# Engineering a nanobody against an actinomycete tail terminator

A lone lysine stands among several acidic residues at the site studied here, on the tail terminator protein from Actinomycetes. The site is built mostly from strands and also carries a group of hydrophobic side chains. The binder is a nanobody (VHH).

Target sequence: MNLAAVMDEVGSKLEKVPGLRVRAYNADSVAPPAAIVLLPEEITYDETYARGSDSMTLIVDVLVGKASDRASRTTLAEYADGSGVKSIKRTVDNSDSNRYRSCDTVTVRKCEFPVASMGGIEYLMASFHVDITGPGA

Starting nanobody: QVQLVESGGGLVQPGGSLRLSCVDSRSSDLIRSQNWYRQAPGKERELVAALRSNGNTNYADSVKGRFTISRDNAKNTVYLQMRDLKPEDTAVYYCNLIYLSPFLENPWGQGTQVTVSS

Predicted starting complex, target first:
Amino acid sequence: MNLAAVMDEVGSKLEKVPGLRVRAYNADSVAPPAAIVLLPEEITYDETYARGSDSMTLIVDVLVGKASDRASRTTLAEYADGSGVKSIKRTVDNSDSNRYRSCDTVTVRKCEFPVASMGGIEYLMASFHVDITGPGA
Amino acid sequence: QVQLVESGGGLVQPGGSLRLSCVDSRSSDLIRSQNWYRQAPGKERELVAALRSNGNTNYADSVKGRFTISRDNAKNTVYLQMRDLKPEDTAVYYCNLIYLSPFLENPWGQGTQVTVSS
Repeated sequence: MNLAAVMDEVGSKLEKVPGLRVRAYNADSVAPPAAIVLLPEEITYDETYARGSDSMTLIVDVLVGKASDRASRTTLAEYADGSGVKSIKRTVDNSDSNRYRSCDTVTVRKCEFPVASMGGIEYLMASFHVDITGPGA
Repeated sequence: QVQLVESGGGLVQPGGSLRLSCVDSRSSDLIRSQNWYRQAPGKERELVAALRSNGNTNYADSVKGRFTISRDNAKNTVYLQMRDLKPEDTAVYYCNLIYLSPFLENPWGQGTQVTVSS
């Protein structure tokens, strides 16, 4: 499974979400709402098979907006919803209508709602755990 | 919003044991590692033990075989089991979290004193 290709393809799906910027930069240079696809903690290889399956979990962090802005809570809810044009799960999950070239399965399993603090200002975040499987090398 | 509370420090004789606890006020799967540091008077803060989210551990050479880091997920608590304590282990012990996200600040606890003397 090609890690860079999978991360790029997830990023390209996220770019279709209206108003969402997809970035690889630190938070100081990013205007919300913005998403970043993080490197996985680990990749699990199927070491015993020539055509085994690899697996990993990617984290997609979405910095939504300042906690003090009234619209931030509404936007957070739209990103976290399981459906809708702004739904991260709907946008990222593979399906017959949303295929991936770089891997076999993509499933958003979990969303957490941390609060970021940057320069003393609180921001709402949604953090998505994306389970991925793909062909072994 | 995340607060870390250390406990379990105290005065102990050489060769003794202590177990430090670090309670995390919130559980999160965004944690990359949970760590114990220590700082002796007049010295720089040093890493003592690290527990990665994947279960891997890392220890300073000076404590290998004597200290064990572990986690109880049900209690949101990280432990440092210290055995065969020596005077050079005397320090303030701090716990810390490192997050995966660049958007999240890595919190530190206030520290707990460990004193090893006869």

Every structure, and every gain, loss or tie in binding, is a computational estimate and not a measurement. Residues are numbered sequentially along each chain, without an antibody numbering scheme.

The lysine is target K110, and it forms a salt bridge with D29 in the binder's CDR1 loop. In CDR3, binder F103 rests against target I36, D61, L63 and M125. Each trial makes one replacement in the parent, the best design so far.

Trial 1. The replacement is P to S at position 102 in CDR3, where the proline only grazes target I36, L38 and D61. Checked in silico, it looks like a downgrade, and the proline stays. The variant has no reliable pose. With so little direct contact, the proline may matter because its ring restricts the shape of the loop.

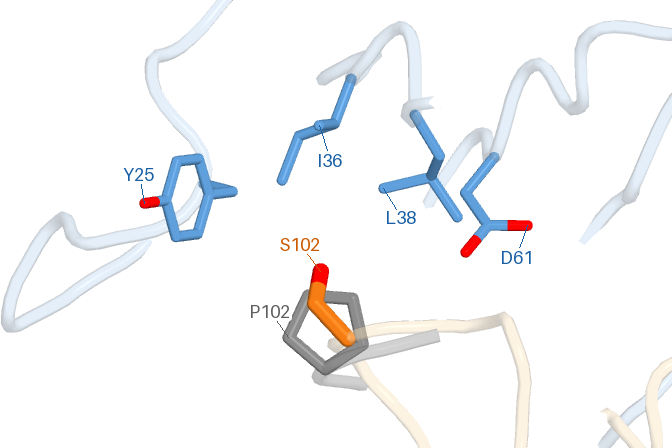
P to S at position 102, with the old side chain in gray, the new one in orange, and target Y25, I36, L38 and D61 in blue. Each close-up shows one of several predicted models, with close polar atoms joined by dashes; a bond that most other predictions lack is treated as absent in the text.

Trial 2. The same lightly touching proline is changed again, P to N at position 102. With asparagine, predicted binding weakens, and the parent stands. The variant cannot be placed with confidence. Both polar replacements free the backbone, which fits a structural role for the proline.

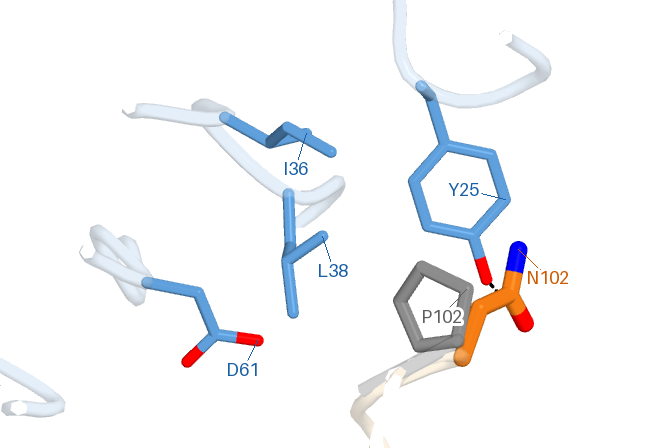
P to N at position 102, beside target Y25, I36, L38 and D61.

Trial 3. L to I at position 104 alters a CDR3 side chain lying against target P114, A116 and M125. Under this replacement, the interface is predicted to become stronger, and I104 is carried forward. Isoleucine keeps P114 and M125 but leaves A116. Meanwhile binder P102 settles onto target L38, and binder F103 gains a hydrogen bond with target S117, backbone to backbone. Branching closer to the main chain probably seats the whole loop better.

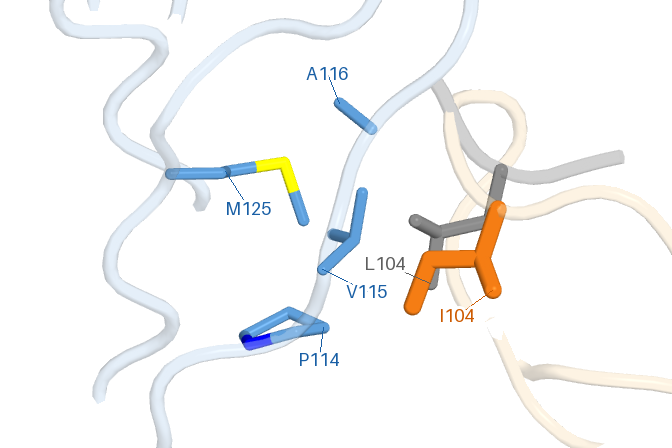
L to I at position 104, beside target P114, V115, A116 and M125.

Trial 4. R to K at position 32 changes a CDR1 residue that forms a salt bridge with target E41. By computation it looks like a wash, so R32 remains. Lysine lies against E41 without the salt bridge. A long, positive side chain near this glutamate may be enough.

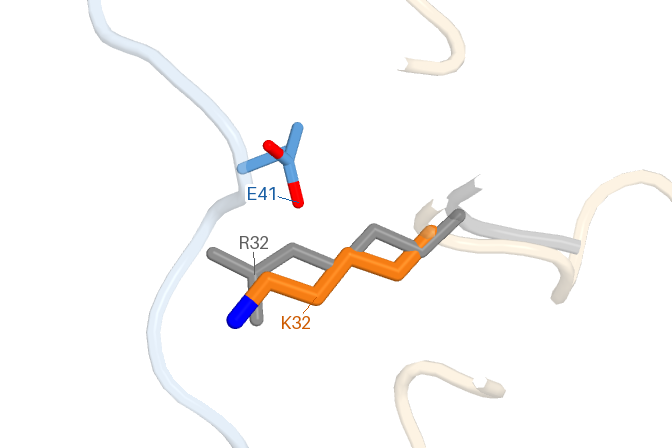
R to K at position 32, beside target E41.

Trial 5. L to A at position 30 shortens a CDR1 residue that contacts target I59, E112, P114 and S127, and whose backbone hydrogen bonds to E112. With alanine, modelled binding weakens sharply, and the leucine is kept. No dependable pose emerges. A methyl group is probably too small to fill the space among these target residues.

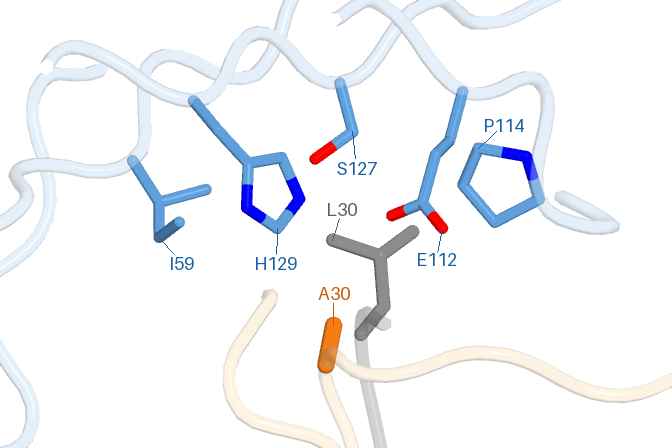
L to A at position 30, among target I59, E112, P114, S127 and H129.

Trial 6. N to R at position 56 falls in CDR2, where the asparagine has no lasting contact with the target. The interface is expected to become neither stronger nor weaker, and the parent is unchanged. Arginine finds no steady partner either, presumably because the position lies too far from the acidic surface.

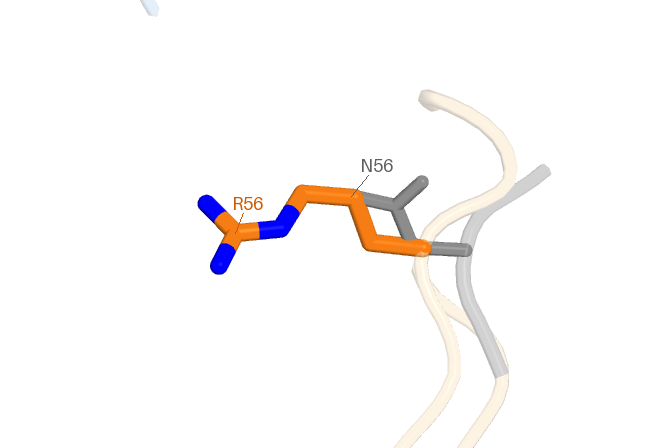
N to R at position 56, with no target residue near enough to draw.

Trial 7. D to K at position 29 reverses a charge in CDR1. The aspartate pairs with target K110, and its backbone hydrogen bonds to target E112, although the two negative charges lie close together. In silico this looks like a large downgrade, and D29 stays. The variant's pose is uncertain. Repulsion from K110, in place of a salt bridge, may outweigh any attraction to E112.

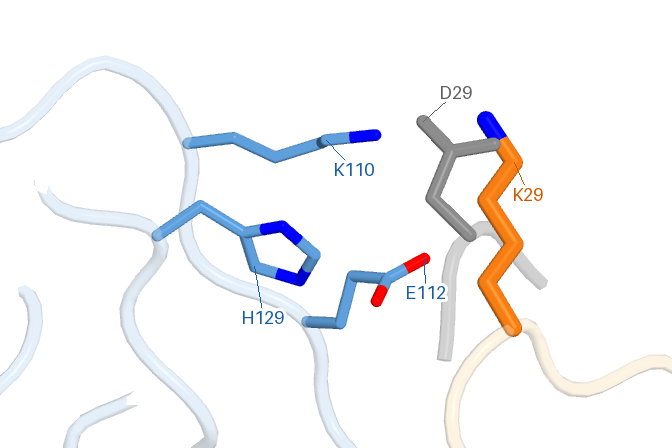
D to K at position 29, near target K110, E112 and H129.

Trial 8. R to H at position 26 replaces a CDR1 arginine that hydrogen bonds to the backbone of target F113. With histidine, computed binding weakens, so the arginine is retained. Histidine makes no stable contact, and binder P102 loses its packing against target L38. The shorter side chain probably cannot reach F113.

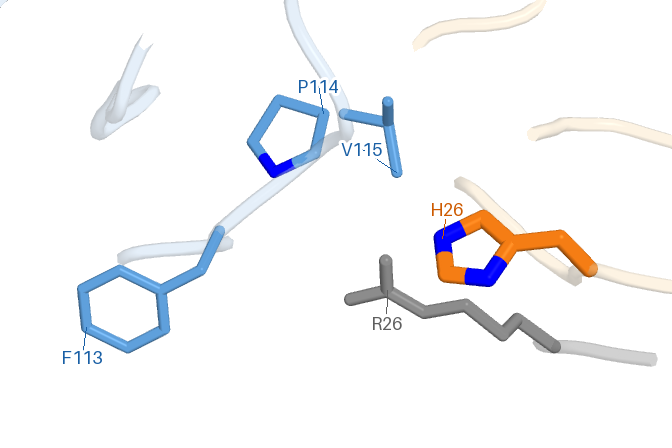
R to H at position 26, near target F113, P114 and V115.

Trial 9. S to G at position 28 concerns a CDR1 serine that hydrogen bonds to target E112. Under this replacement, the interface is predicted to become much weaker, and the serine stays. No trustworthy pose is found. Glycine has no hydroxyl and also loosens the backbone, and either could explain the result.

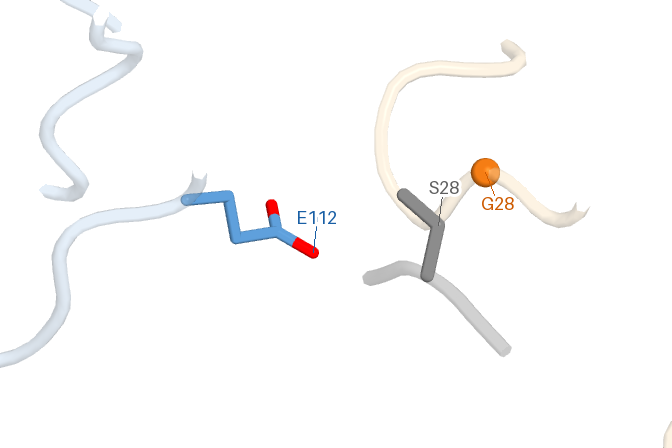
S to G at position 28, beside target E112.

Trial 10. E to N at position 105 changes a CDR3 glutamate that touches target S117 and hydrogen bonds to it. Checked in silico, it looks like an upgrade, and N105 joins I104 in the parent. Asparagine only brushes S117, but binder N54 gains a hydrogen bond to target E42. That bond, or the removal of a negative charge facing an acidic target, may more than repay the local loss.

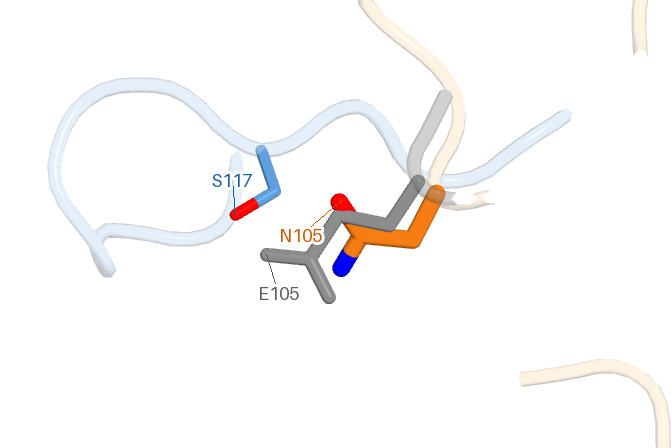
E to N at position 105, beside target S117.

Trial 11. S to A at position 101 replaces a CDR3 serine that hydrogen bonds to target D61. With alanine, predicted binding weakens greatly, and S101 is kept. The variant cannot be positioned reliably. Since the two residues differ only by a hydroxyl, the bond to D61 is probably important.

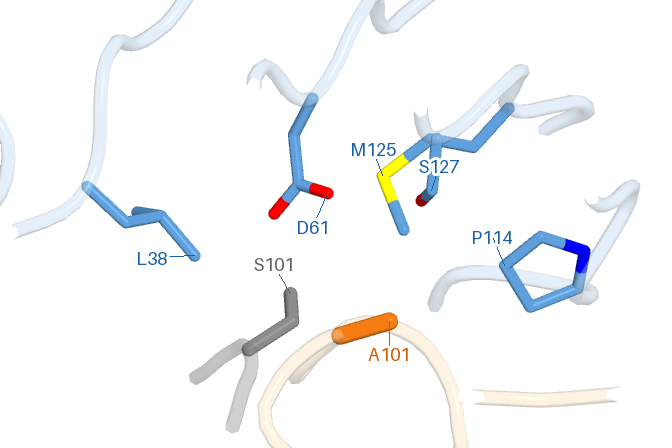
S to A at position 101, laid onto the parent's pose, with target L38, D61, P114, M125 and S127.

Trial 12. D to N at position 29 puts an amide in place of the carboxylate that pairs with target K110. The modelled interface becomes far weaker, and the parent stands. There is no secure pose to inspect. Asparagine has nearly the shape of aspartate, so this result and trial 7 both suggest a need for the negative charge.

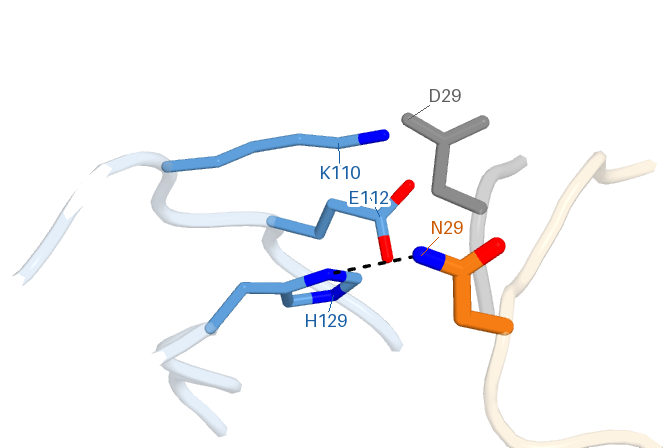
D to N at position 29, near target K110, E112 and H129.

Trial 13. L to R at position 100 changes a CDR3 leucine resting on target E41 and I59. By computation it looks like a downgrade, and arginine is not adopted. It rests on the same residues as leucine, so the contacts do not explain the loss.

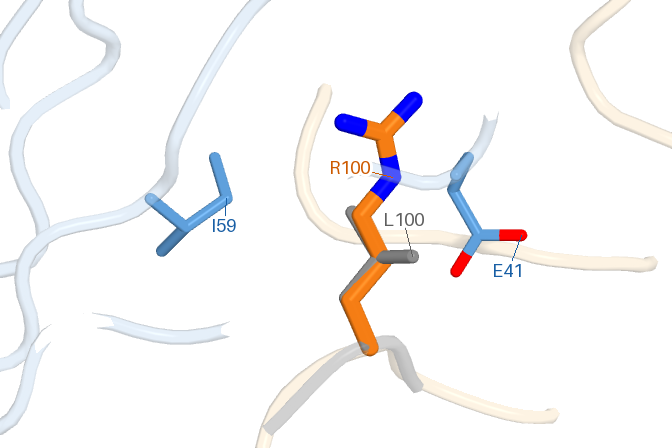
L to R at position 100, beside target E41 and I59.

Trial 14. L to K at position 100 starts from the same leucine, against target E41 and I59. With lysine, predicted binding improves, and K100 enters the parent. Lysine leaves I59 and lies along E41 without a salt bridge. Its charge may suit the glutamate, but arginine is positive too, so lysine's slimmer tip may make the difference.

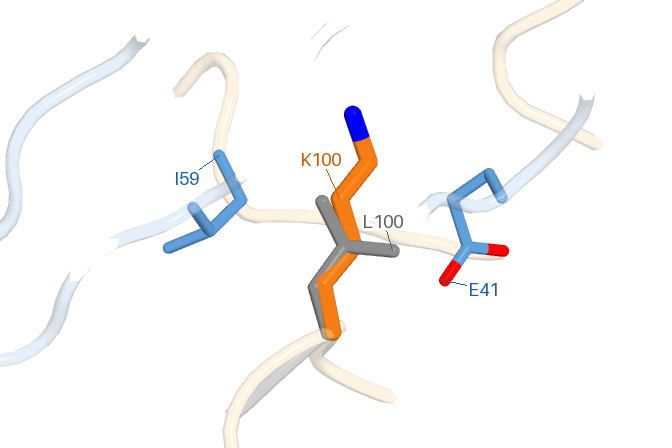
L to K at position 100, beside target E41 and I59.

Trial 15. K to T at position 100 exchanges the lysine lying along target E41 for a short, branched residue. Under this replacement, the interface is expected to become much weaker, and K100 stays. Threonine merely skims target L38. Binder L30 loses its backbone bond to target E112 and its contact with target H129, and binder R32 no longer presses against E41. Threonine seems too short to reach E41, and the disturbance appears to spread to CDR1.

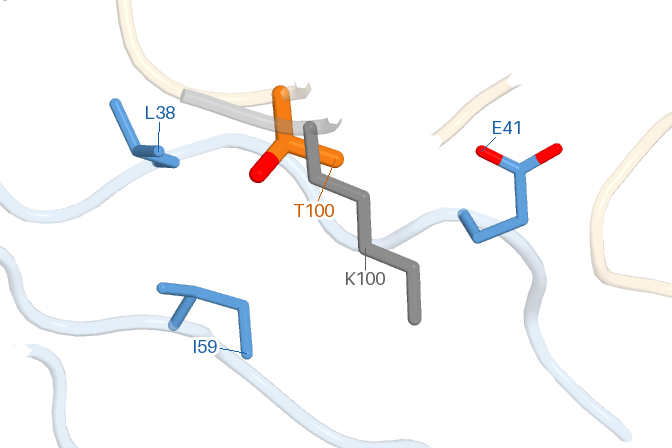
K to T at position 100, near target L38, E41 and I59.

Trial 16. S to P at position 28 returns to the serine that hydrogen bonds to target E112. In silico it looks like a severe downgrade, and S28 remains. The pose is unresolved. Flexible glycine and rigid proline fare alike, which points to the missing hydroxyl, although each could also distort the loop.

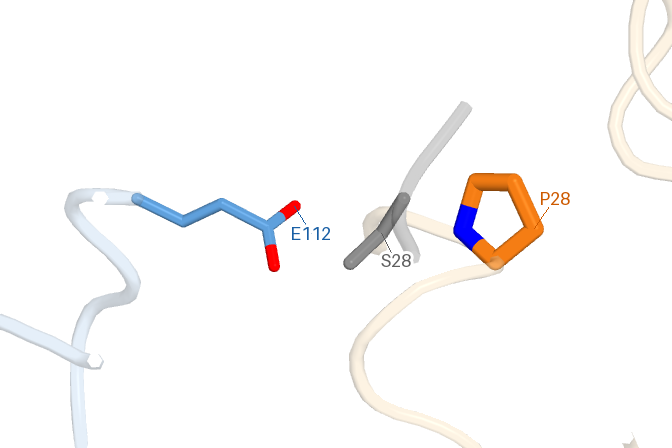
S to P at position 28, beside target E112.

Trial 17. R to E at position 32 reverses the charge of the arginine that leans on target E41 and forms a salt bridge with it. With glutamate, computed binding weakens steeply, and R32 is kept. E32 has no steady contact. Binder S53 and N54 gain hydrogen bonds to E41, and binder K100 trades its packing there for a salt bridge. However, binder L30 loses its backbone bond to target E112, and binder P102 comes away from target L38. Repulsion from E41 probably shifts the binder into a poorer fit, despite the new bonds.

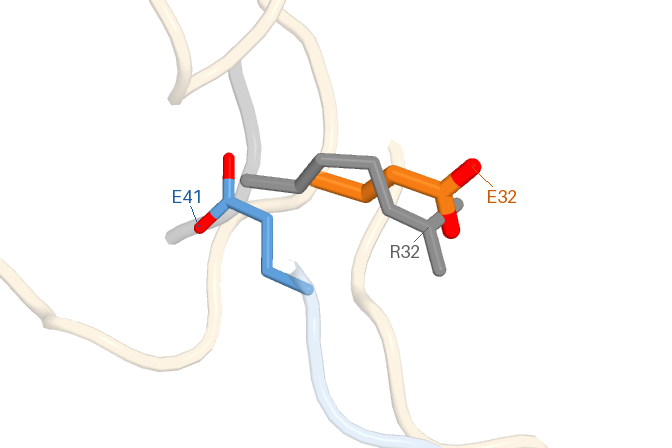
R to E at position 32, beside target E41.

Trial 18. D to N at position 29 is repeated on the parent that now carries K100, where the aspartate still pairs with target K110. The interface is again predicted to become far weaker, and D29 stays. The variant has no reliable pose. The gain at position 100 apparently cannot stand in for this salt bridge.

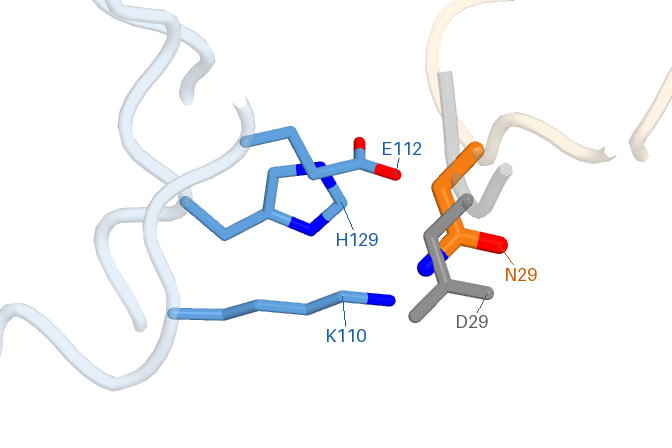
D to N at position 29 in the K100 parent, near target K110, E112 and H129.

The best design carries L to I at position 104, E to N at position 105 and L to K at position 100, all in CDR3. It is predicted to bind far better than the starting nanobody, and its interface is modelled with moderate confidence.

Final nanobody: QVQLVESGGGLVQPGGSLRLSCVDSRSSDLIRSQNWYRQAPGKERELVAALRSNGNTNYADSVKGRFTISRDNAKNTVYLQMRDLKPEDTAVYYCNLIYKSPFINNPWGQGTQVTVSS

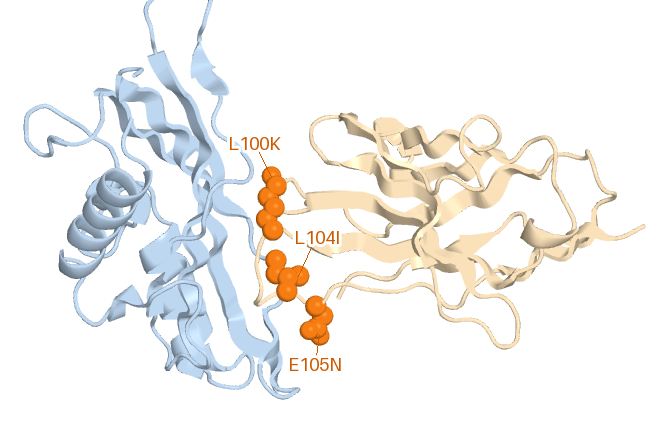
The final complex, with the target in pale blue, the binder in pale orange, and the side chains that differ from the start as orange spheres.

Against this target, the predictions favor a binder that grips with both CDR1 and CDR3. In CDR1 they favor serine at 28 for target E112, a negative charge at 29 for target K110, and a hydrophobic side chain of leucine's size at 30. They also favor arginine over histidine at 26, and a long, positive residue at 32 facing target E41.

In CDR3 they favor lysine at 100 beside target E41, a hydroxyl at 101 for target D61, proline at 102, isoleucine at 104 against target P114 and M125, and neutral asparagine over glutamate at 105. Binder F103 covers the hydrophobic patch of target I36, L63, M118 and M125, although no trial tests it.

The predictions weigh most heavily against replacing the serine at 28 or 101, neutralizing or reversing the charge at 29, shortening the side chain at 30 or 100, and placing an acid at 32.